Side-chain replacements in a nanobody against a DUF7683 domain-containing protein

A loop aspartate, engaged by both an arginine and a threonine of the starting binder, was the most distinctive residue of the site. It belonged to a DUF7683 domain-containing protein from Gammaproteobacteria, the target of a 117-residue nanobody (VHH). All structures and binding outcomes described here were computed, and no affinity measurement supports them.

Target sequence: MIFSVMGFHPGRDELVFEHGISLSVADLTPVMQWTNTNECIGVDFRLTAAQALEIERLASVVFPEGLDLYLTSSG

Starting nanobody sequence: QLQLVESGGGLVQAGGSLRLSCTASGSTRTMGWFRQGPGKEREFVASINVYTGGTYYVDSVKGRFTISRDNAKNTLYLQMNSLKSEDTAVYYCAAIGRDSPGNYDHWGKGTRVTVSS

Computed backbone of the complex, before any changes:
């Protein structure tokens, strides 16, 4: 399972940012507050500002400002 | 408001193939197929991200099923090859709506697939 963050300008339907993150399900579980690992399978999640900041810290990345951000996965 | 309509289910012999379709009436972020076999809970089968094209499959169907999407027609497909009796189920198209917080919040009525030996 590979995670990435998608970014959109608010109210827009065009993907303008996508970046893979080197975090595991275990790393993301406390950030996303998942109660079981099946919650992340085949799902993407709108990130709150706090969640986005924590992911930036954990993955040592910086996301562009002003975007609506989503956590997505593939495998 | 978002409506999902499946088609393509039917009776097929083991080892055969079948292609399911699902047309969405509105914008989606992720689409997927789930299935519910007799006496079982509904389970995830496959998903595709509308924007990245990223896919995910449950292990039991990898190499046999292919999920794909025609963006222009807003139509989701599931090509099912090398079908087994354990693939017998009602197959549901599901979507994470464009404005959804992250859950599959739109579901079709399902299309029945029966795999006979």
């Amino acid at each position: 399972m590979i995670f990435s963050v998608m970014g959109f300008h608010p109210g827009r339907d065009e993907l303008v940012f996508e970046h893979g993150i080197s975090l595991s399900v275990a790393d993301l579980t406390p950030v996303m507050q998942w109660t079981n690992t099946n919650e992340c399978i085949g799902v993407d999640f709108r990130l709150t500002a706090a969640q986005a900041l924590e992911i930036e810290r954990l993955a040592s990345v910086v996301f562009p400002e002003g975007l609506d951000l989503y956590l997505t996965s593939s495998g | 408001q978002l409506q999902l309509v499946e088609s393509g289910g039917g009776l097929v012999q083991a080892g055969g193939s079948l292609r399911l379709s699902c047309t969405a009436s509105g914008s989606t972020r992720t689409m997927g197929w789930f299935r519910q076999g007799p006496g079982k809970e509904r389970e995830f089968v496959a998903s595709i991200n509308v924007y990245t094209g990223g896919t995910y499959y449950v292990d039991s169907v990898k190499g046999r099923f292919t999920i794909s999407r025609d963006n222009a027609k807003n139509t989701l497909y599931l090509q099912m090859n090398s079908l087994k009796s354990e693939d017998t189920a009602v197959y549901y198209c599901a979507a994470i709506g464009r404005d959804s917080p992250g859950n599959y919040d739109h579901w079709g009525k399902g299309t029945r697939v029966t795999v006979s030996s």

Residues were numbered sequentially along each chain, without an antibody numbering scheme. The aspartate, Asp44, followed Ile41, Gly42 and Val43 in one target loop. The site also took in a second loop bearing Asp13 and Leu15, strand residues including Met6, Phe8 and Tyr70, and the end of the chain at Gly75. Each round made one replacement in the template, the best design up to that point, and was judged against it.

In round 1, introducing Y51W into the binder decreased its predicted affinity for the target. Binder Tyr51 had rested against target Phe8, Asp13 and Leu15 and formed a hydrogen bond with Asp13. The tryptophan variant could not be placed reliably. Its larger ring system, which lacks the hydroxyl, may have fitted poorly between strand and loop.

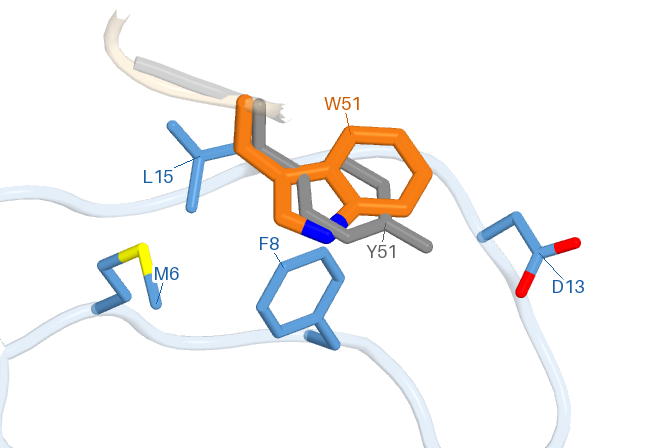
Y51W is shown with the old side chain in gray, the new one in orange, and target Met6, Phe8, Asp13 and Leu15 in blue. The close-ups each come from a single predicted structure, whose polar contacts are dashed; the text goes by what most predictions agree on, which may be fewer bonds.

For Y104N in round 2, the prediction in short was much weaker binding. Binder Tyr104 had covered target Gly42 and Val43 while hydrogen bonding to the Gly42 backbone. No dependable pose emerged with asparagine, which can form hydrogen bonds but probably offered too little reach and nonpolar surface for this loop.

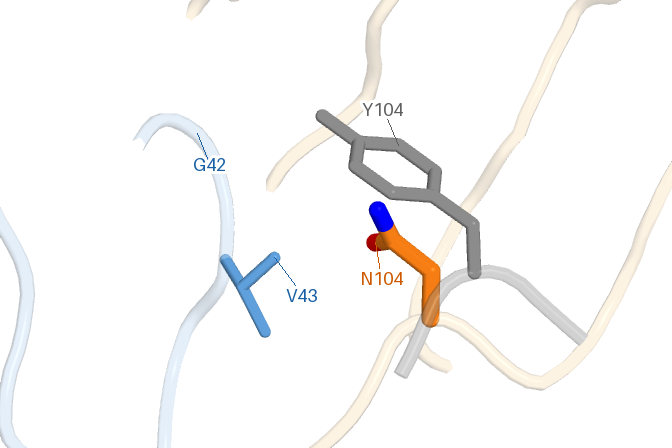
Y104N is shown beside target Gly42 and Val43.

Round 3 considered Y51M, which was predicted to worsen binding greatly. Methionine kept the hydrophobic character of binder Tyr51 but gave up the ring that met target Phe8 and the hydroxyl suited to Asp13. The variant's orientation on the target was uncertain, though the outcome suggested that hydrophobicity alone was insufficient.

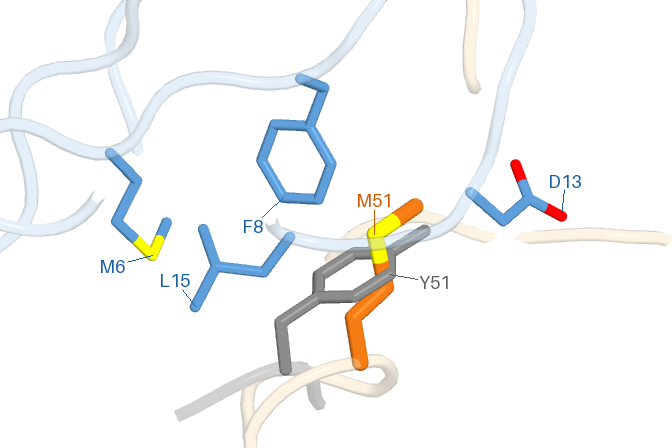
Y51M is shown with target Met6, Phe8, Asp13 and Leu15.

Introducing Y104Q in round 4 sharply decreased the computed affinity. Glutamine reaches farther than asparagine, yet it also yielded no trustworthy model of the complex. A flexible amide was apparently a poor substitute for the flat tyrosine ring over target Gly42 and Val43.

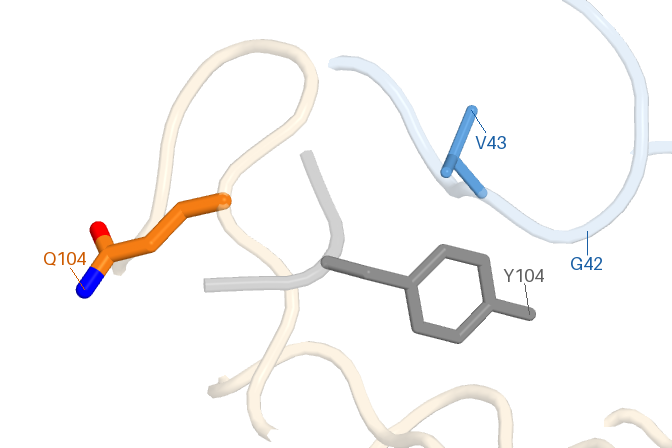
Y104Q appears next to target Gly42 and Val43.

For G102A in round 5, the expectation was essentially no change in binding. Binder Gly102 had only grazed target Val43, Asp44 and Phe45, whereas the alanine packed against Phe45. The contact made by one added methyl group seemed too modest to matter, and the template kept glycine.

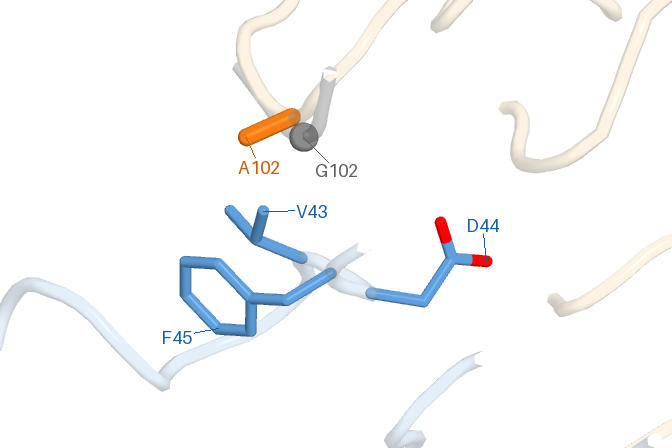
G102A is shown with target Val43, Asp44 and Phe45.

Round 6 examined D99Y, which improved predicted binding. Binder Asp99 had made no lasting contact with the target, while tyrosine formed a hydrogen bond with target Asp13. Removing a negative charge near that carboxylate may also have helped. Elsewhere, binder Tyr51 lost its hydrogen bond and packing with Asp13, and binder Arg29 took over from Thr52 against target Met6. D99Y was carried forward.

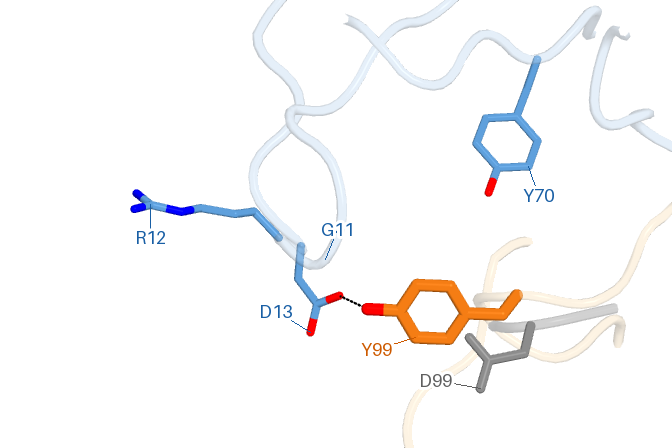
D99Y is shown with target Gly11, Arg12, Asp13 and Tyr70.

In round 7, introducing S100I greatly lowered the modelled affinity. Binder Ser100 had merely brushed target Tyr70, and the isoleucine variant had no well-defined placement, so the contacts did not explain the loss. A bulky, branched side chain may have disturbed the binder's own loop.

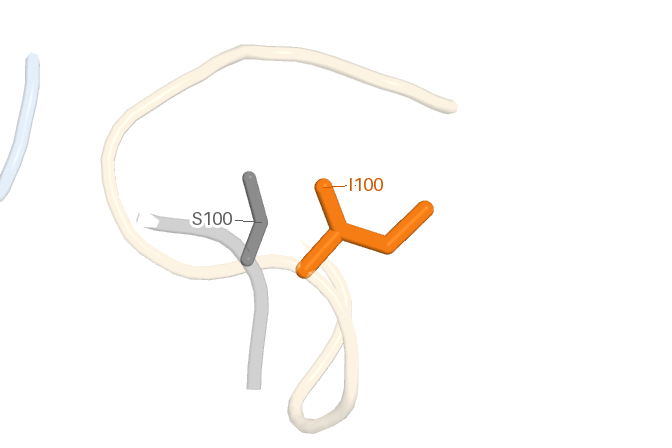
S100I is shown with no target residue close enough to be drawn.

The predicted result for R29Q in round 8 was much poorer binding. Binder Arg29 had formed a salt bridge with target Asp44, donated a hydrogen bond to its backbone, and lain against Met6, Asp44 and Tyr70. The glutamine complex could not be modelled with confidence. Because glutamine is both shorter and neutral, this round could not separate lost reach from lost charge.

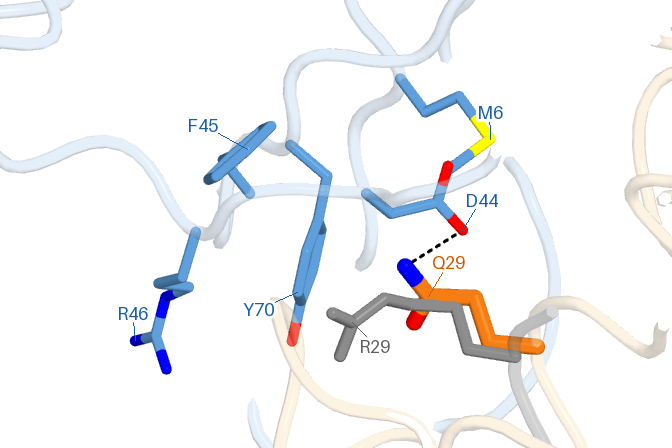
R29Q appears among target Met6, Asp44, Phe45, Arg46 and Tyr70.

Round 9 considered Y104L, which severely worsened computed binding. Leucine offered a nonpolar partner for target Val43, but its side chain could not reproduce the tyrosine's hydrogen bond to the Gly42 backbone, and no reliable pose was found. Together with the amide variants, this suggested a need for both ring surface and a polar tip.

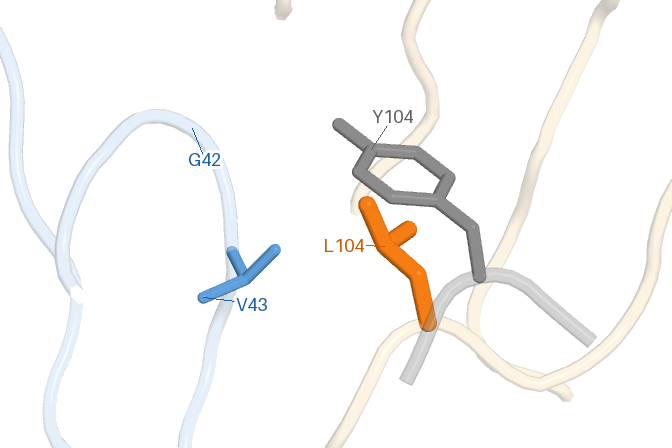
Y104L is shown alongside target Gly42 and Val43.

Introducing Y56W in round 10 increased the binder's predicted affinity. Binder Tyr56 had contacted target Met1, Ile41, Ser74 and Gly75, where the two ends of the chain met a loop. Tryptophan kept these partners, extended to Gly42 and Ser73, and hydrogen bonded with both the backbone and side chain of Ser73. The broader indole probably covered this surface more completely.

Binder Tyr51 also gained a hydrogen bond to the target Asp13 backbone, and binder Thr52 regained contact with target Met6. Y56W joined D99Y in the template.

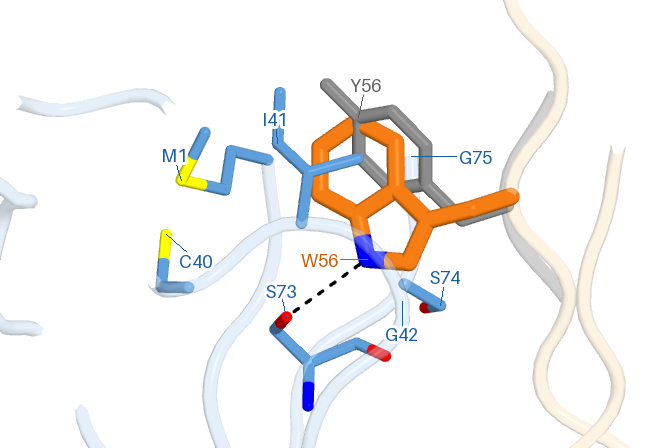
Y56W is shown with target Met1, Cys40, Ile41, Gly42, Ser73, Ser74 and Gly75.

For T30H in round 11, the prediction in short was no appreciable change. Histidine kept the hydrogen bond that binder Thr30 had made to target Asp44, added one to the Gly42 backbone, and packed against Gly42 and Val43. However, binder Arg29 and Pro101 lost hydrogen bonds to the target backbone at Asp44 and Arg46, respectively, and binder Thr52 left target Met6. Gains and losses may have cancelled, and threonine was retained.

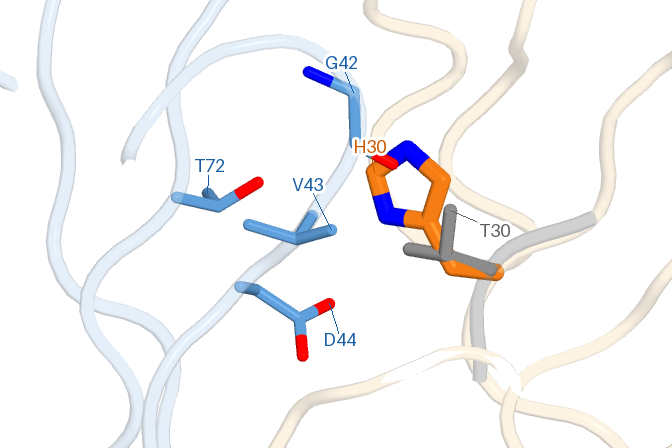
T30H appears with target Gly42, Val43, Asp44 and Thr72.

Round 12 examined the reversion Y99D, which worsened predicted binding. In this template, binder Tyr99 had leaned on target Gly11 and hydrogen bonded with its backbone and with Asp13. Aspartate held none of these contacts. Binder Tyr51 switched from the backbone to the side chain of Asp13, while binder Arg29 and Tyr104 lost packing against target Met6 and Val43, respectively. The result agreed with round 6, and Tyr99 stayed.

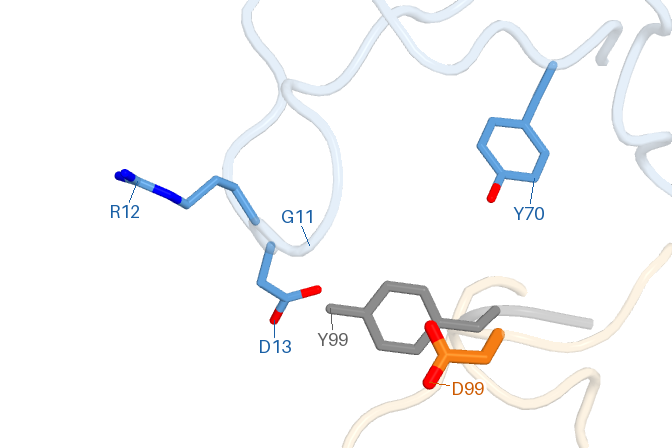
Y99D is shown beside target Gly11, Arg12, Asp13 and Tyr70.

In round 13, introducing Y104H greatly decreased the expected affinity. Histidine preserved the hydrogen bond to the target Gly42 backbone but lost the tyrosine's packing against Gly42 and Val43. The hydrogen bond alone therefore appeared insufficient. Glycine leaves its backbone open to a flat ring, and coverage of that surface was probably much of what tyrosine contributed.

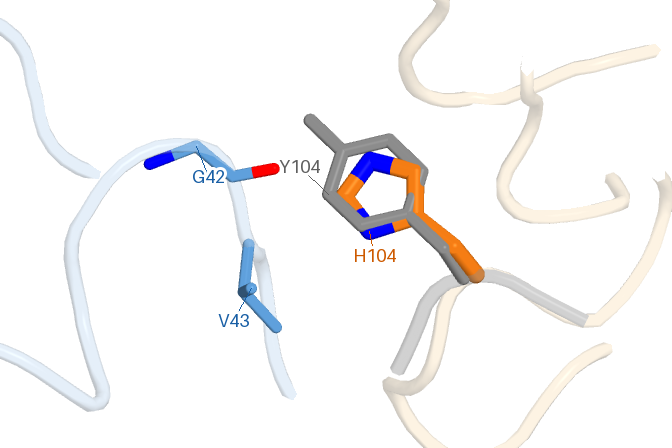
Y104H is shown next to target Gly42 and Val43.

For R29K in round 14, computed binding was about the same. Lysine remained against target Asp44 and Tyr70 and exchanged Met6 for Phe8, but lacked the arginine's salt bridge and backbone hydrogen bond with Asp44. Among other shifts, binder Ser27 gained a hydrogen bond to target Asp13, while binder Phe44 and Ser47 lost contact with target Gly42. The salt bridge thus seemed dispensable, although the template kept arginine.

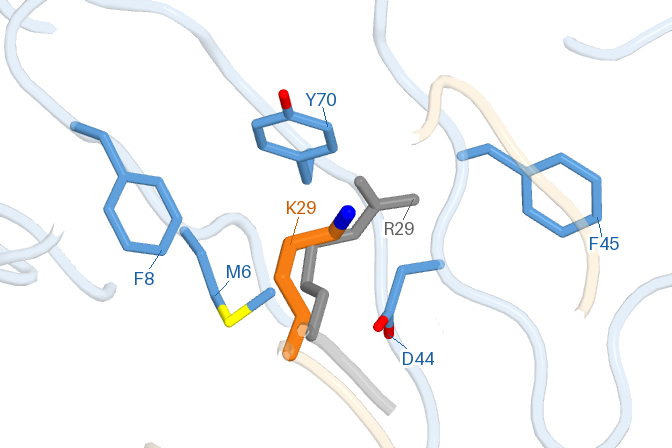
R29K appears among target Met6, Phe8, Asp44, Phe45 and Tyr70.

Round 15 considered T30I, which improved modelled binding. Isoleucine traded the threonine's hydrogen bond to target Asp44 for packing against Val43 and Asp44. Binder Ser27 gained a hydrogen bond to target Asp13, and binder Arg29 kept only its Asp44 salt bridge and Tyr70 contact. Histidine had also reached Val43 without benefit, so the advantage may have come from a wholly nonpolar side chain that preserved threonine's branched shape. T30I entered the template alongside Y56W and D99Y.

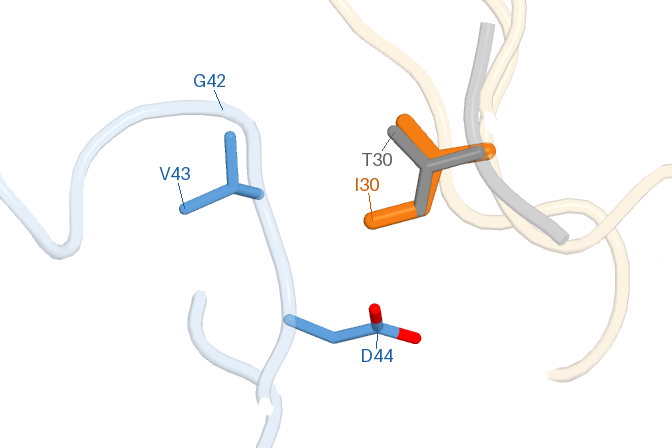
T30I is shown with target Gly42, Val43 and Asp44.

Introducing R29W in round 16 left predicted affinity about unchanged. Tryptophan replaced the salt bridge to target Asp44 with a hydrogen bond and spread across Met6, Phe8, Asp44 and Tyr70. Elsewhere, the binder gained hydrogen bonds to target Asp44 and Gly75 and lost others to Asp13. Positive charge was apparently unnecessary in this template, and the ample packing surface shared by arginine, lysine and tryptophan may have been what glutamine lacked. Arginine was retained.

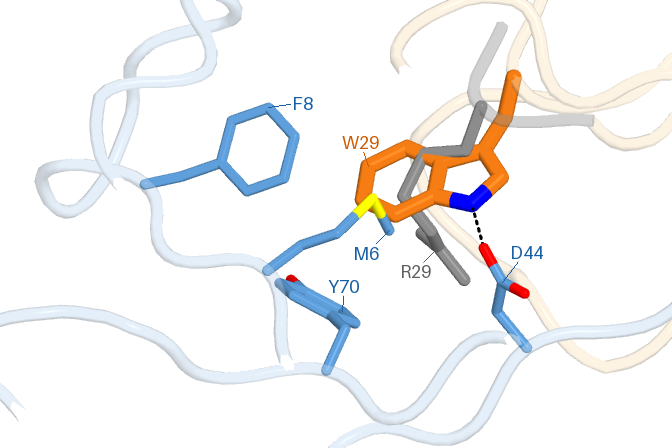
R29W is shown beside target Met6, Phe8, Asp44 and Tyr70.

For Y99F in round 17, the expectation was little or no change in binding. Phenylalanine still lay against target Gly11 but lost the hydrogen bonds to that residue's backbone and to Asp13. The advantage of tyrosine over aspartate therefore probably came from the ring, the removal of negative charge, or both, with little owed to the hydroxyl. The template kept Tyr99.

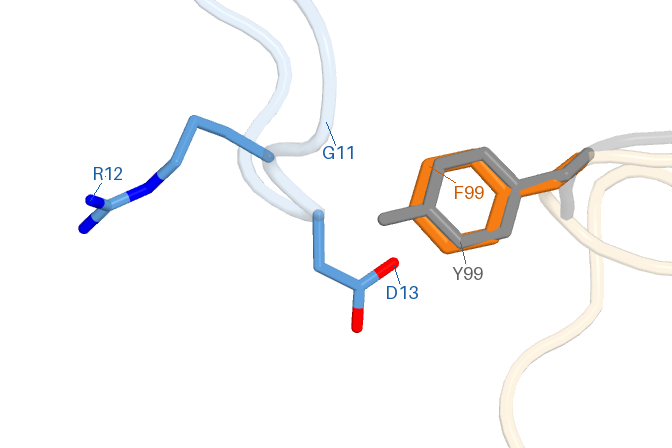
Y99F appears with target Gly11, Arg12 and Asp13.

Round 18 examined Y51V, which was predicted to weaken binding severely. Binder Tyr51 had by then settled against target Phe8 and Leu15, with a hydrogen bond to the Asp13 backbone. The valine variant gave no credible arrangement of the complex, and its short side chain probably could not span these partners.

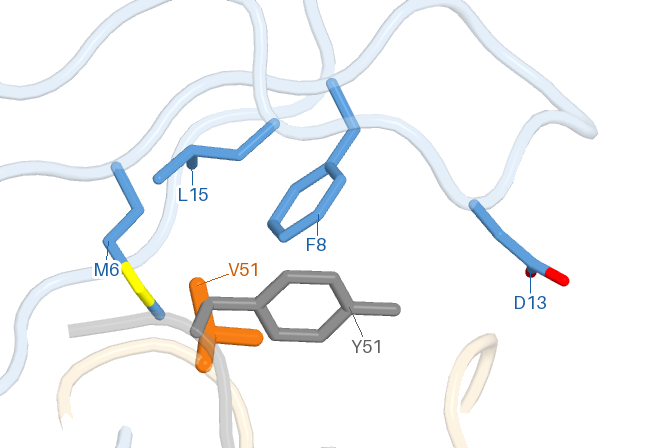
Y51V is shown with target Met6, Phe8, Asp13 and Leu15.

In round 19, introducing Y51M into the updated template greatly decreased computed affinity, as it had in round 3. The binding pose was again uncertain. The replacements adopted since then apparently did not compensate for losing the tyrosine's fit against target Phe8, Leu15 and the Asp13 backbone.

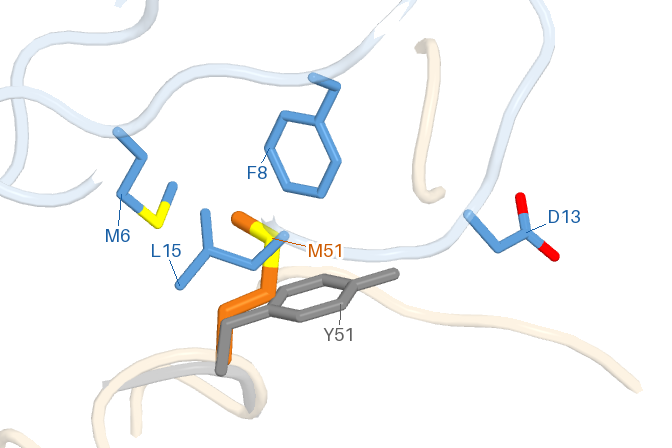
Y51M is shown laid onto the earlier design's pose, with target Met6, Phe8, Asp13 and Leu15.

The best design overall carried T30I, Y56W and D99Y. It was predicted to bind far better than the starting nanobody, and its interface was modelled with confidence.

Final nanobody sequence: QLQLVESGGGLVQAGGSLRLSCTASGSTRIMGWFRQGPGKEREFVASINVYTGGTWYVDSVKGRFTISRDNAKNTLYLQMNSLKSEDTAVYYCAAIGRYSPGNYDHWGKGTRVTVSS

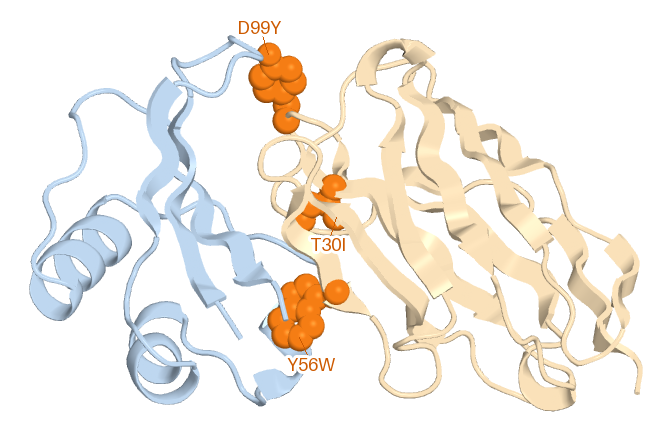
The whole final complex is shown with the target in pale blue, the binder in pale orange, and the side chains that differ from the start as orange spheres.

Taken together, the predictions favored an interface carried by aromatic side chains. Binder Tyr51, against target Phe8, Leu15 and the Asp13 backbone, and binder Tyr104, over target Gly42 and Val43, tolerated none of the replacements tried. Binder position 56 favored tryptophan near target Ser73, and position 30 favored isoleucine against target Val43. Position 99 accepted either tyrosine or phenylalanine beside target Gly11. Position 29 appeared to need a long or large side chain reaching target Asp44 and Tyr70, with arginine, lysine and tryptophan all serving.

The predictions argued against aspartate at binder position 99, glutamine at 29 and isoleucine at 100, and against exchanging Tyr51 or Tyr104, even for the other aromatic residues tried. Extra hydrogen bonds did not by themselves ensure better predicted binding, and the favored side chains were generally those whose size and shape also let them cover the neighboring target surface.